A phenylalanine on a surface loop marked one edge of the binding site on the target, the delta subunit of ATP synthase from Pantoea. The site continued across a hydrophobic surface of leucines and isoleucines, bordered by two arginines.

Target sequence: MFELITIARPYAKAIFDISLENKNIEYWHRVLIITAQISADKEIKKIFSRGLSANNIYDIFDKICGDKLSQSAKNLIKLMAENKRLDILPAVLSEFDKLHDDYKSIAEATVTSAFNLSNEQLKNIKHLLEKRLARKVRLKNKTDISLISGIIINLGDLVIDNSISGRISRLAKILQY

Starting minibinder, 63 residues: MKKKTEKEKEELLKKLYKEDDEDFEEFKRKIKEEAGDDPKLQFKYMKEYFEKAVNFAEREIEI

Structure prediction before any mutation:
């Protein structure tokens, strides 16, 4: 059980990274659900234990679900068959679900600054935000000279606006009598 | 470390915003009285204010 998770984790990470790059997380999640269900079937498990060739095992998967798999998913299943790893697909799905849940739980913050922030400044802002929220934070930094000087931090409903342009805008609203 | 109350957070934020207002007034003074039309000094003081604004934002996050 612990050994299966350790072996599954690199596969799940690789698949999750591909799914992020291609912006098709839901597709790869469905692929893993289908193939893990096949891998977990008691009769299919007996076939894995018979010592059949990787090609024979791949052909079984292709026959069952090949019409639902893209070429990249078929390539993955073939690679896993060659490495005799198709039996860990349920663990790969479990680890993929953990990565997906962690990704959704990361708070996204936008930092807009009048001048370029140093890497040290970005790391410190990220650390402080993570400490405040008790969550991991993904920063998006952009430079915007229209601020004149200063910085704006947006994290959900939290807005910290210490920019000269923001000060002017707020003063203008006060004077709208 | 004990969690601050809402009242303590409000007092800290009030002090912080007062410091920020003072920094902005000093920035305006430096631009008007020291930099004038000198673009190098204007840029220098804008950059100095930027570093203070980053510090302010970091302290506000901590509160």
């Amino acid at each position: 059980m612990f050994e299966l998770i350790t072996i599954a984790r690199p596969y799940a990470k690789a698949i999750f990274d591909i799914s992020l790059e291609n912006k098709n997380i839901e597709y790869w999640h469905r692929v893993l659900i289908i193939t893990a269900q096949i891998s977990a079937d008691k009769e299919i498990k007996k076939i894995f234990s018979r010592g059949l060739s990787a090609n024979n095992i791949y052909d079984i998967f292709d026959k069952i679900c090949g019409d639902k798999l893209s070429q990249s998913a078929k390539n993955l299943i073939k690679l896993m068959a060659e490495n005799k790893r198709l039996d860990i697909l349920p663990a790969v799905l479990s680890e993929f679900d953990k990565l997906h849940d962690d990704y959704k739980s990361i708070a996204e913050a936008t930092v807009t600054s009048a001048f370029n922030l140093s890497n040290e400044q970005l790391k410190n802002i990220k650390h402080l935000l993570e400490k405040r929220l008790a969550r991991k934070v993904r920063l998006k930094n952009k430079t915007d000279i229209s601020l004149i000087s200063g910085i704006i931090i947006n994290l959900g409903d939290l807005v910290i606006d210490n920019s000269i342009s923001g000060r002017i805008s707020r003063l203008a609203k006060i004077l709208q009598y | 470390m004990k969690k601050k109350t809402e009242k303590e957070k409000e007092e800290l934020l009030k002090k912080l915003y007062k410091e920020d207002d003072e920094d902005f007034e000093e920035f305006k003074r430096k631009i008007k009285e020291e930099a004038g039309d000198d673009p190098k000094l204007q840029f220098k003081y804008m950059k100095e204010y930027f570093e203070k604004a980053v510090n302010f934002a970091e302290r506000e996050i901590e509160i």

All structures and binding changes described here were computed from predicted interfaces, and none was measured. Residues numbered above 100 belong to the target, and the rest to the binder.

In the starting model, the binder's first helix placed Phe24 and Phe27 against target Ile164, while Asp20 and Asp21 formed salt bridges with Arg167. The second helix ran from target Phe115 to Leu128, Leu129 and Arg132. Each variant was built on the best design up to that point, called the working design, and compared with it.

Glu58Arg with Glu60Lys left predicted binding essentially unchanged, and the starting design was kept. Arg58 still hydrogen-bonded to target Asn124 and lay against Leu128, while Lys60 retained the backbone hydrogen bond to Arg132 and the contact with Ile160. Neither position appeared to need a negative charge.

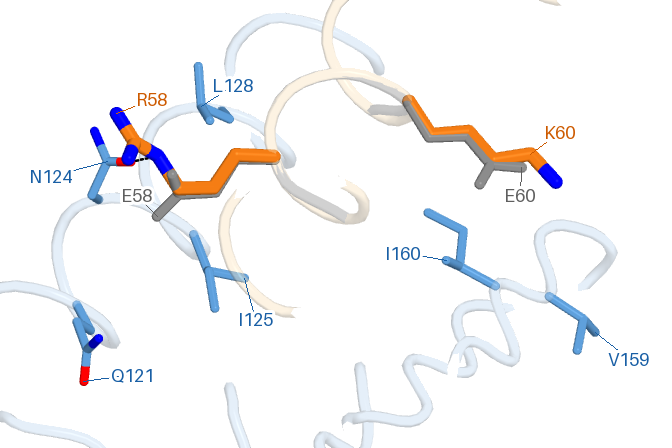
Glu58Arg and Glu60Lys, with old side chains in gray, new ones in orange, and target residues including Asn124, Leu128 and Ile160 in blue. In every panel, a dashed line is a polar contact in that particular model; the text follows the consensus of the predictions, so the two can differ.

Phe50His with Glu58Met improved the modelled interface, and this variant became the working design. His50 gave up the phenylalanine's contacts with target Ser113 and Leu117, but stayed against Phe115, kept the backbone hydrogen bond to Ser149 and added a bond to the backbone of Gly150. A ring that can also hydrogen-bond plausibly suits this loop. Met58 exchanged a hydrogen bond to Asn124 for packing along Gln121, Asn124, Ile125 and Leu128. The pair did not separate the two contributions.

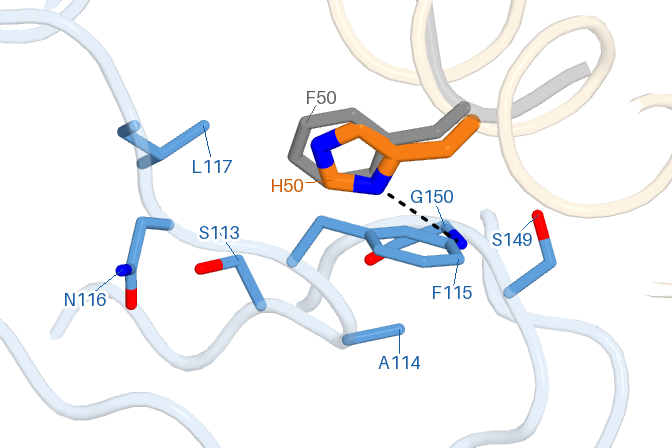
Phe50His beside target Phe115, Ser149 and Gly150.

Asp21Arg, Phe43Val and Met58Pro together produced a large predicted loss. The binder could not be placed reliably, so any explanation rests on the old contacts. Arg21 put a positive charge where aspartate had paired with target Arg167, valine offered Phe115 less surface, and proline probably disturbed the second helix.

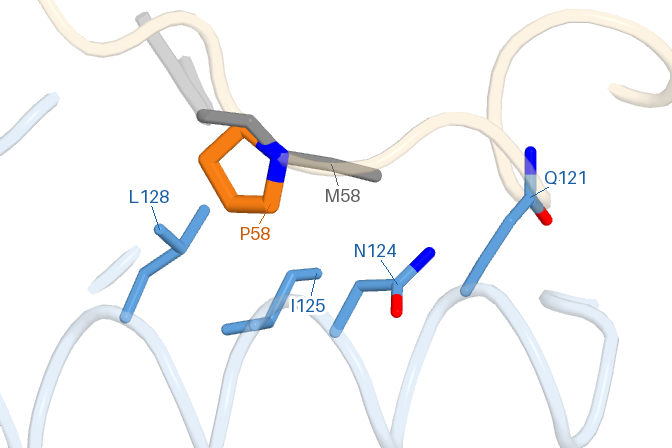
Met58Pro laid onto the earlier design's pose, near target Gln121, Asn124, Ile125 and Leu128.

With His50Glu, Ala57Thr and Glu60Pro, predicted binding was greatly reduced. No dependable model of the complex emerged. The ring that had met target Phe115 was gone, a branched side chain replaced the alanine facing the target's strands, and proline may have distorted the backbone that had bonded to Arg132.

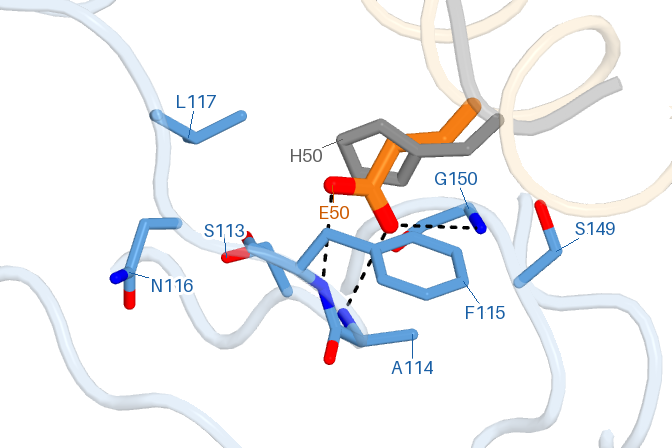
His50Glu with target Phe115, Ser149 and Gly150.

Ala53Met and Val54Met made the modelled interface deteriorate sharply. Both methionines kept the earlier contacts, and Met53 also reached target Gly150 and Met54 reached Leu117, so the contacts did not explain the loss. Two long side chains may have crowded a stretch where the helix already lay close to the target.

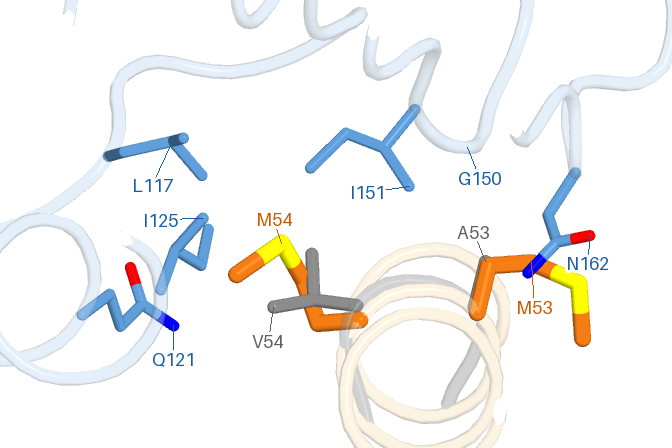
Ala53Met and Val54Met among target Leu117, Gln121, Gly150, Ile151 and Asn162.

The combination of Phe27Leu, Lys47Val and Tyr49Asp was expected to reduce affinity. Asp49 gained a salt bridge with target Arg167 and a hydrogen bond to Ser149, while Asp21 switched from Arg167 to Arg170. Val47 still met Phe115, although Met46 no longer did. Positions 27 and 49 both lost their packing against Ile164, and the new polar contacts apparently did not make up for the missing hydrophobic ones.

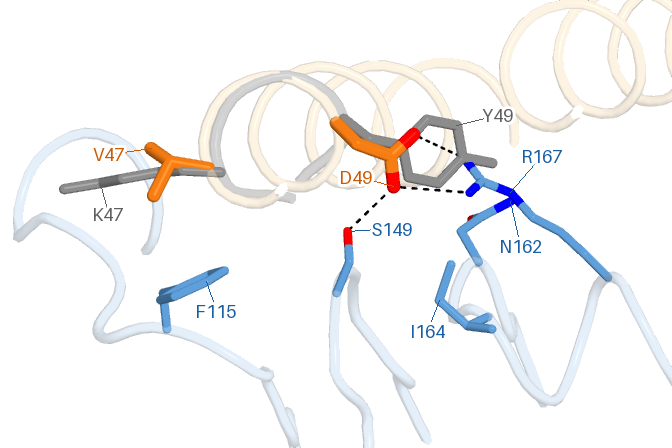
Tyr49Asp and Lys47Val with target Phe115, Ser149, Ile164 and Arg167.

Phe24Arg with Glu62Pro gave a large predicted loss, and the binder's position became uncertain. Phe24 had rested against target Ile164 and Arg167, where an arginine would face both a nonpolar side chain and a like charge. Proline may also have unsettled the end of the helix beside Leu128.

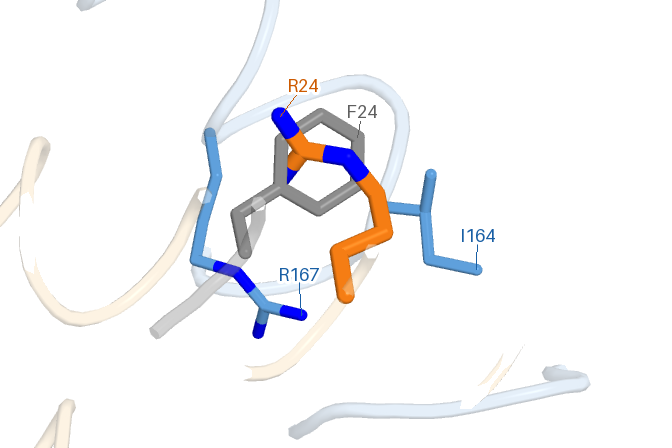
Phe24Arg next to target Ile164 and Arg167.

When Phe24Leu was paired with Phe27His, predicted binding was strongly reduced. Leu24 reached target Arg167 but no longer Ile164, and His27 only grazed Ile164. The smaller or more polar replacements thus seemed to uncover an isoleucine that the two phenyl rings had shielded from water.

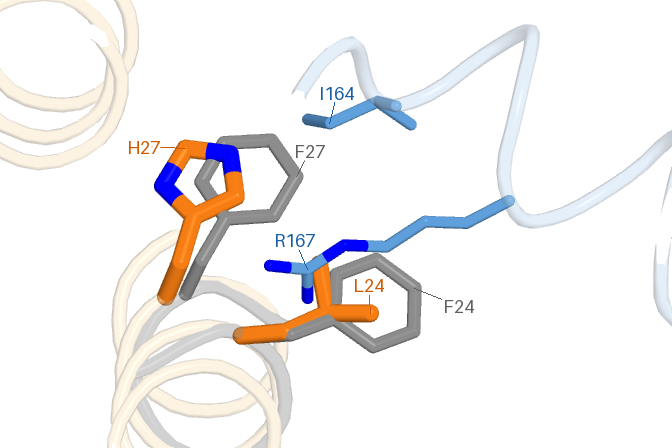
Phe24Leu and Phe27His facing target Ile164 and Arg167.

Met58Glu, Glu60Tyr and Ile61Leu left the modelled interface about as good as before and were not carried forward. Glu58 recovered its hydrogen bond to target Asn124, Tyr60 made the same contacts as glutamate, and Leu61 preserved the hydrophobic packing against Leu128, Leu129 and Ile160. Reverting position 58 at no net cost hinted that His50 mattered more in the earlier gain, although the accompanying substitutions left this open.

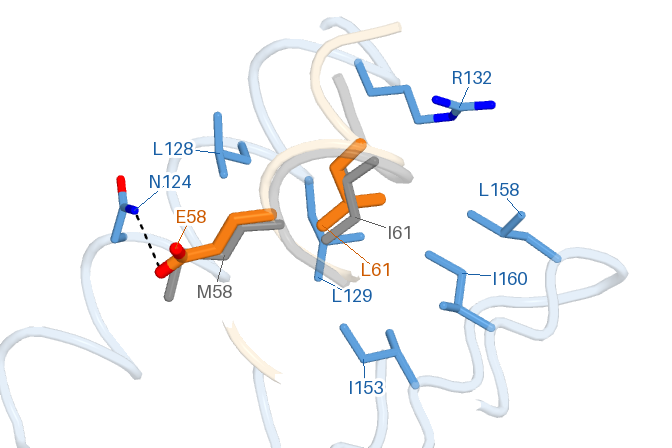
Ile61Leu and Met58Glu with target Asn124, Leu128, Leu129, Arg132 and Ile160.

Val54Thr with Ala57Gln was expected to reduce affinity severely, and yielded no trustworthy bound structure. Threonine introduced a hydroxyl where valine had met target Gln121 and Ile151. Ala57 had sat just within reach of Ile151, Ile153, Ile160 and Asn162, in a largely nonpolar space that was probably too tight for glutamine.

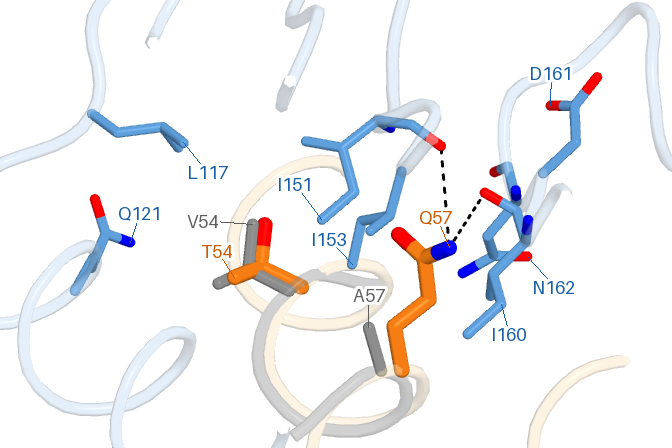
Ala57Gln and Val54Thr near target Gln121, Ile151, Ile153, Ile160 and Asn162.

After Phe24His and Tyr49Ala, the modelled interface deteriorated markedly. His24 hydrogen-bonded to target Arg167 but lost contact with Ile164, and Ala49 was too short to reach either. Histidine had been accommodated at position 50, next to a loop backbone, but the surroundings of Ile164 appeared to call for nonpolar bulk.

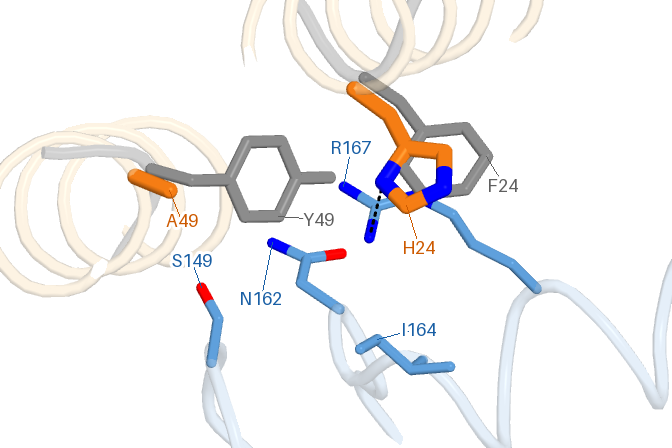
Phe24His and Tyr49Ala with target Ser149, Ile164 and Arg167.

Tyr49Asn with His50Thr brought a predicted loss. Both new side chains hydrogen-bonded to target Ser149, and Thr50 kept the contacts with Phe115 and Gly150. However, Asn49 left Ile164 and Arg167, and Val54 came away from Ile151. Added hydrogen bonds again seemed a poor exchange for hydrophobic packing.

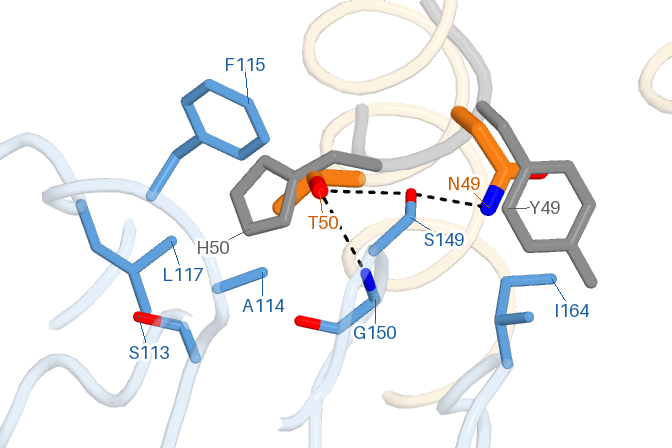
His50Thr and Tyr49Asn beside target Phe115, Ser149, Gly150 and Ile164.

For the variant carrying Ala57Arg, Met58Lys and Ile61Leu, predicted binding was greatly reduced, with no reliable placement on the target. Leu61 had already been tolerated, as had a positive charge at position 58. The likeliest cause was therefore Arg57, a long, charged side chain directed at the isoleucines of the target's strands, though it was not tested alone.

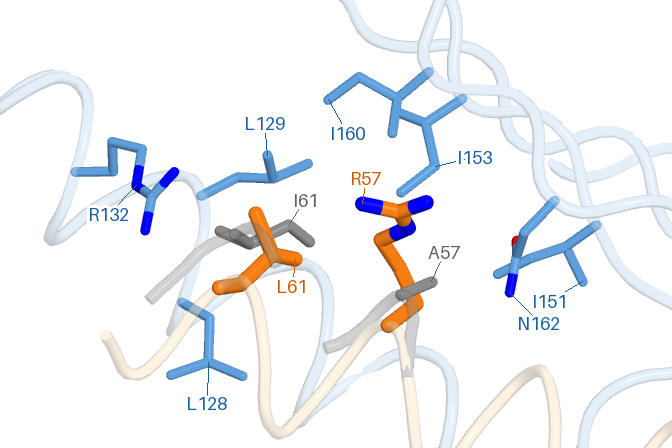
Ile61Leu and Ala57Arg with target Leu128, Leu129, Ile151, Ile153 and Ile160.

Phe43Tyr and Tyr49Leu were expected to reduce affinity. Tyr43 still lay against target Phe115 and Leu49 against Ile164. Position 49 lost its hydrogen bond to Arg167, but that bond had disappeared from earlier variants without a net penalty, so the contacts offered no clear explanation.

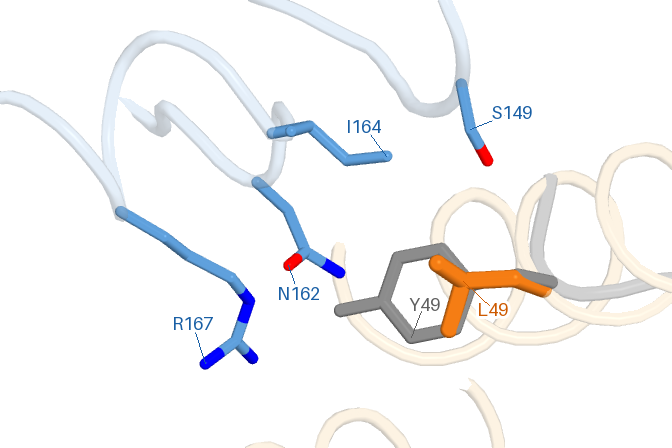
Tyr49Leu near target Ser149, Asn162, Ile164 and Arg167.

Ala57Gly with Glu62Phe caused the modelled interface to deteriorate. Phe62 met target Leu128 just as glutamate had, whereas Gly57 retained only a marginal contact with Ile160. Removing the methyl group may have left a small gap and made the helix more flexible, outweighing new contacts from Ala53 and Phe56 to Asn162.

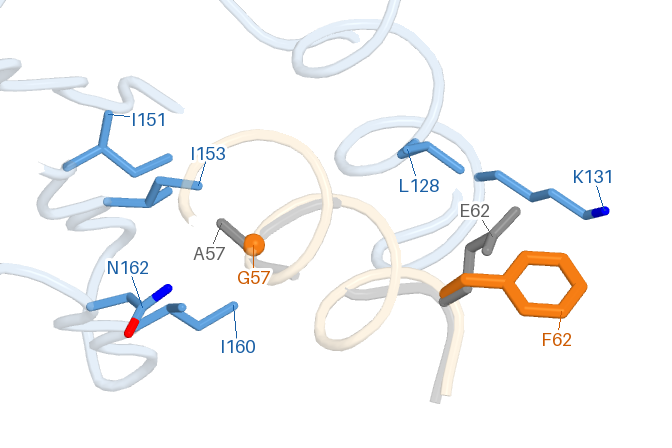
Ala57Gly and Glu62Phe with target Leu128, Ile151, Ile153 and Ile160.

Asp20Ala, Tyr49Met and Met58Glu made no appreciable difference to predicted binding, and the working design was retained. Ala20 lost the salt bridge with target Arg167, suggesting that it was dispensable while Asp21 remained. Met49 maintained the packing against Ile164 without a ring or a hydroxyl, and Glu58 once more bonded to Asn124.

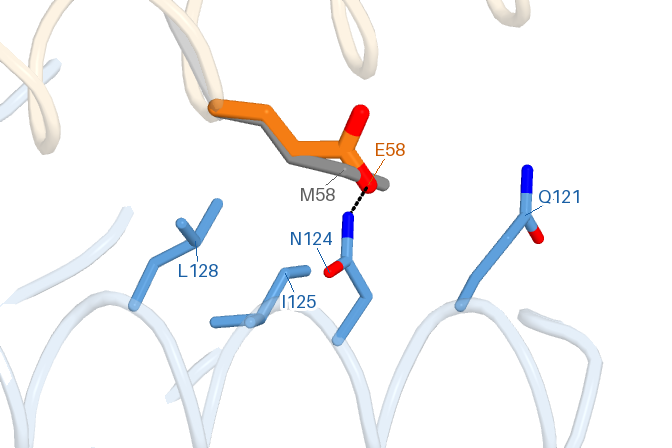
Met58Glu alongside target Gln121, Asn124, Ile125 and Leu128.

Lys28Phe, Phe43Leu and Phe56Val gave a predicted gain, and all three entered the working design. Leu43 took over the contact with target Phe115, Val56 stayed at the fringe of Asn162, and Phe28 made no consistent contact with the target. The contacts did not account for the gain, since Asp20 and Tyr49 lost hydrogen bonds to Arg167 and Ile61 left Ile160. Better packing within the binder was one possibility.

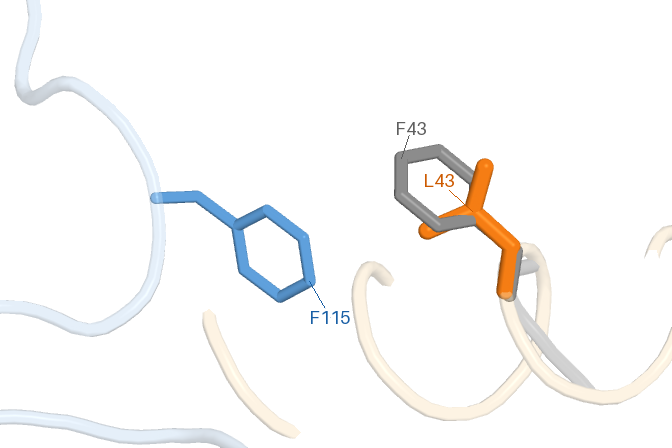
Phe43Leu beside target Phe115.

Leu43Tyr, Glu60Asp and Ile61Arg sharply reduced predicted binding, and the binder shifted on the target. Tyr43 still met Phe115, but Arg61 lost the packing against Leu128 and Leu129, the shorter Asp60 left Ile160, and the backbone hydrogen bonds to Arg132 disappeared. His50 also lost its bond to Gly150. A positive charge between the leucines and Arg132 plausibly helped dislodge this end of the helix.

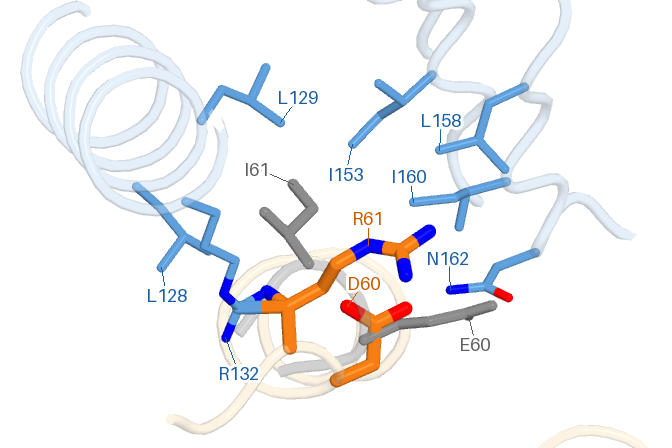
Ile61Arg and Glu60Asp with target Leu128, Leu129, Arg132 and Ile160.

Phe24Met, Ala53Ser and Ala57Glu resulted in a large predicted loss. Ser53 and Glu57 both hydrogen-bonded to target Asn162, but Glu57 also pressed against Ile151, where burying a charge would be costly. Met24 lost contact with Ile164, although Phe28 now reached it, and the links from His50 to Gly150 and from Glu60 to Ile160 were broken. The result agreed with earlier losses involving positions 24 and 57, without distinguishing between them.

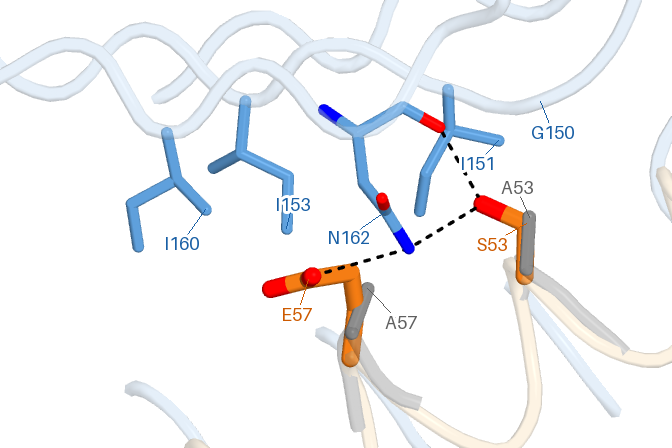
Ala57Glu and Ala53Ser near target Gly150, Ile151, Ile153, Ile160 and Asn162.

The best design overall carried Lys28Phe, Phe43Leu, Phe50His, Phe56Val and Glu58Met. Its interface was modelled with confidence, and its predicted binding was much improved over that of the starting design.

Final sequence: MKKKTEKEKEELLKKLYKEDDEDFEEFFRKIKEEAGDDPKLQLKYMKEYHEKAVNVAMREIEI

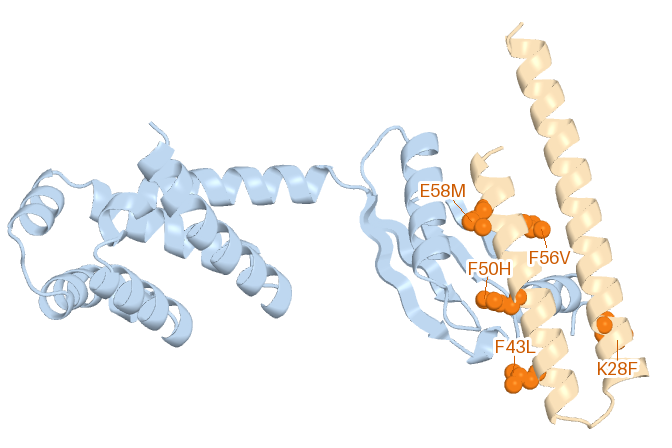
The final complex, with the target in pale blue, the binder in pale orange and the side chains that differ from the start as orange spheres.

Taken together, the predictions favored hydrophobic cover for target Ile164, supplied by binder Phe24, Phe27 and a tyrosine or methionine at position 49, with an acidic residue nearby for Arg167. At the target's Phe115, they favored a group comprising Leu43, Met46, Lys47 and His50, with the histidine also bonding to the backbone of Gly150. The middle of the second helix fared best with compact, nonpolar Ala53, Val54 and Ala57, and its end with isoleucine or leucine at position 61 against Leu128 and Leu129. Positions 58 and 60 accepted long side chains of either charge or none.

Because substitutions were always combined, these preferences remain inferences. The predictions disfavored uncovering Ile164 in exchange for polar contacts, enlarging the residues at positions 53, 54 and 57, placing arginine at 24 or 61, and introducing proline or glycine into the second helix.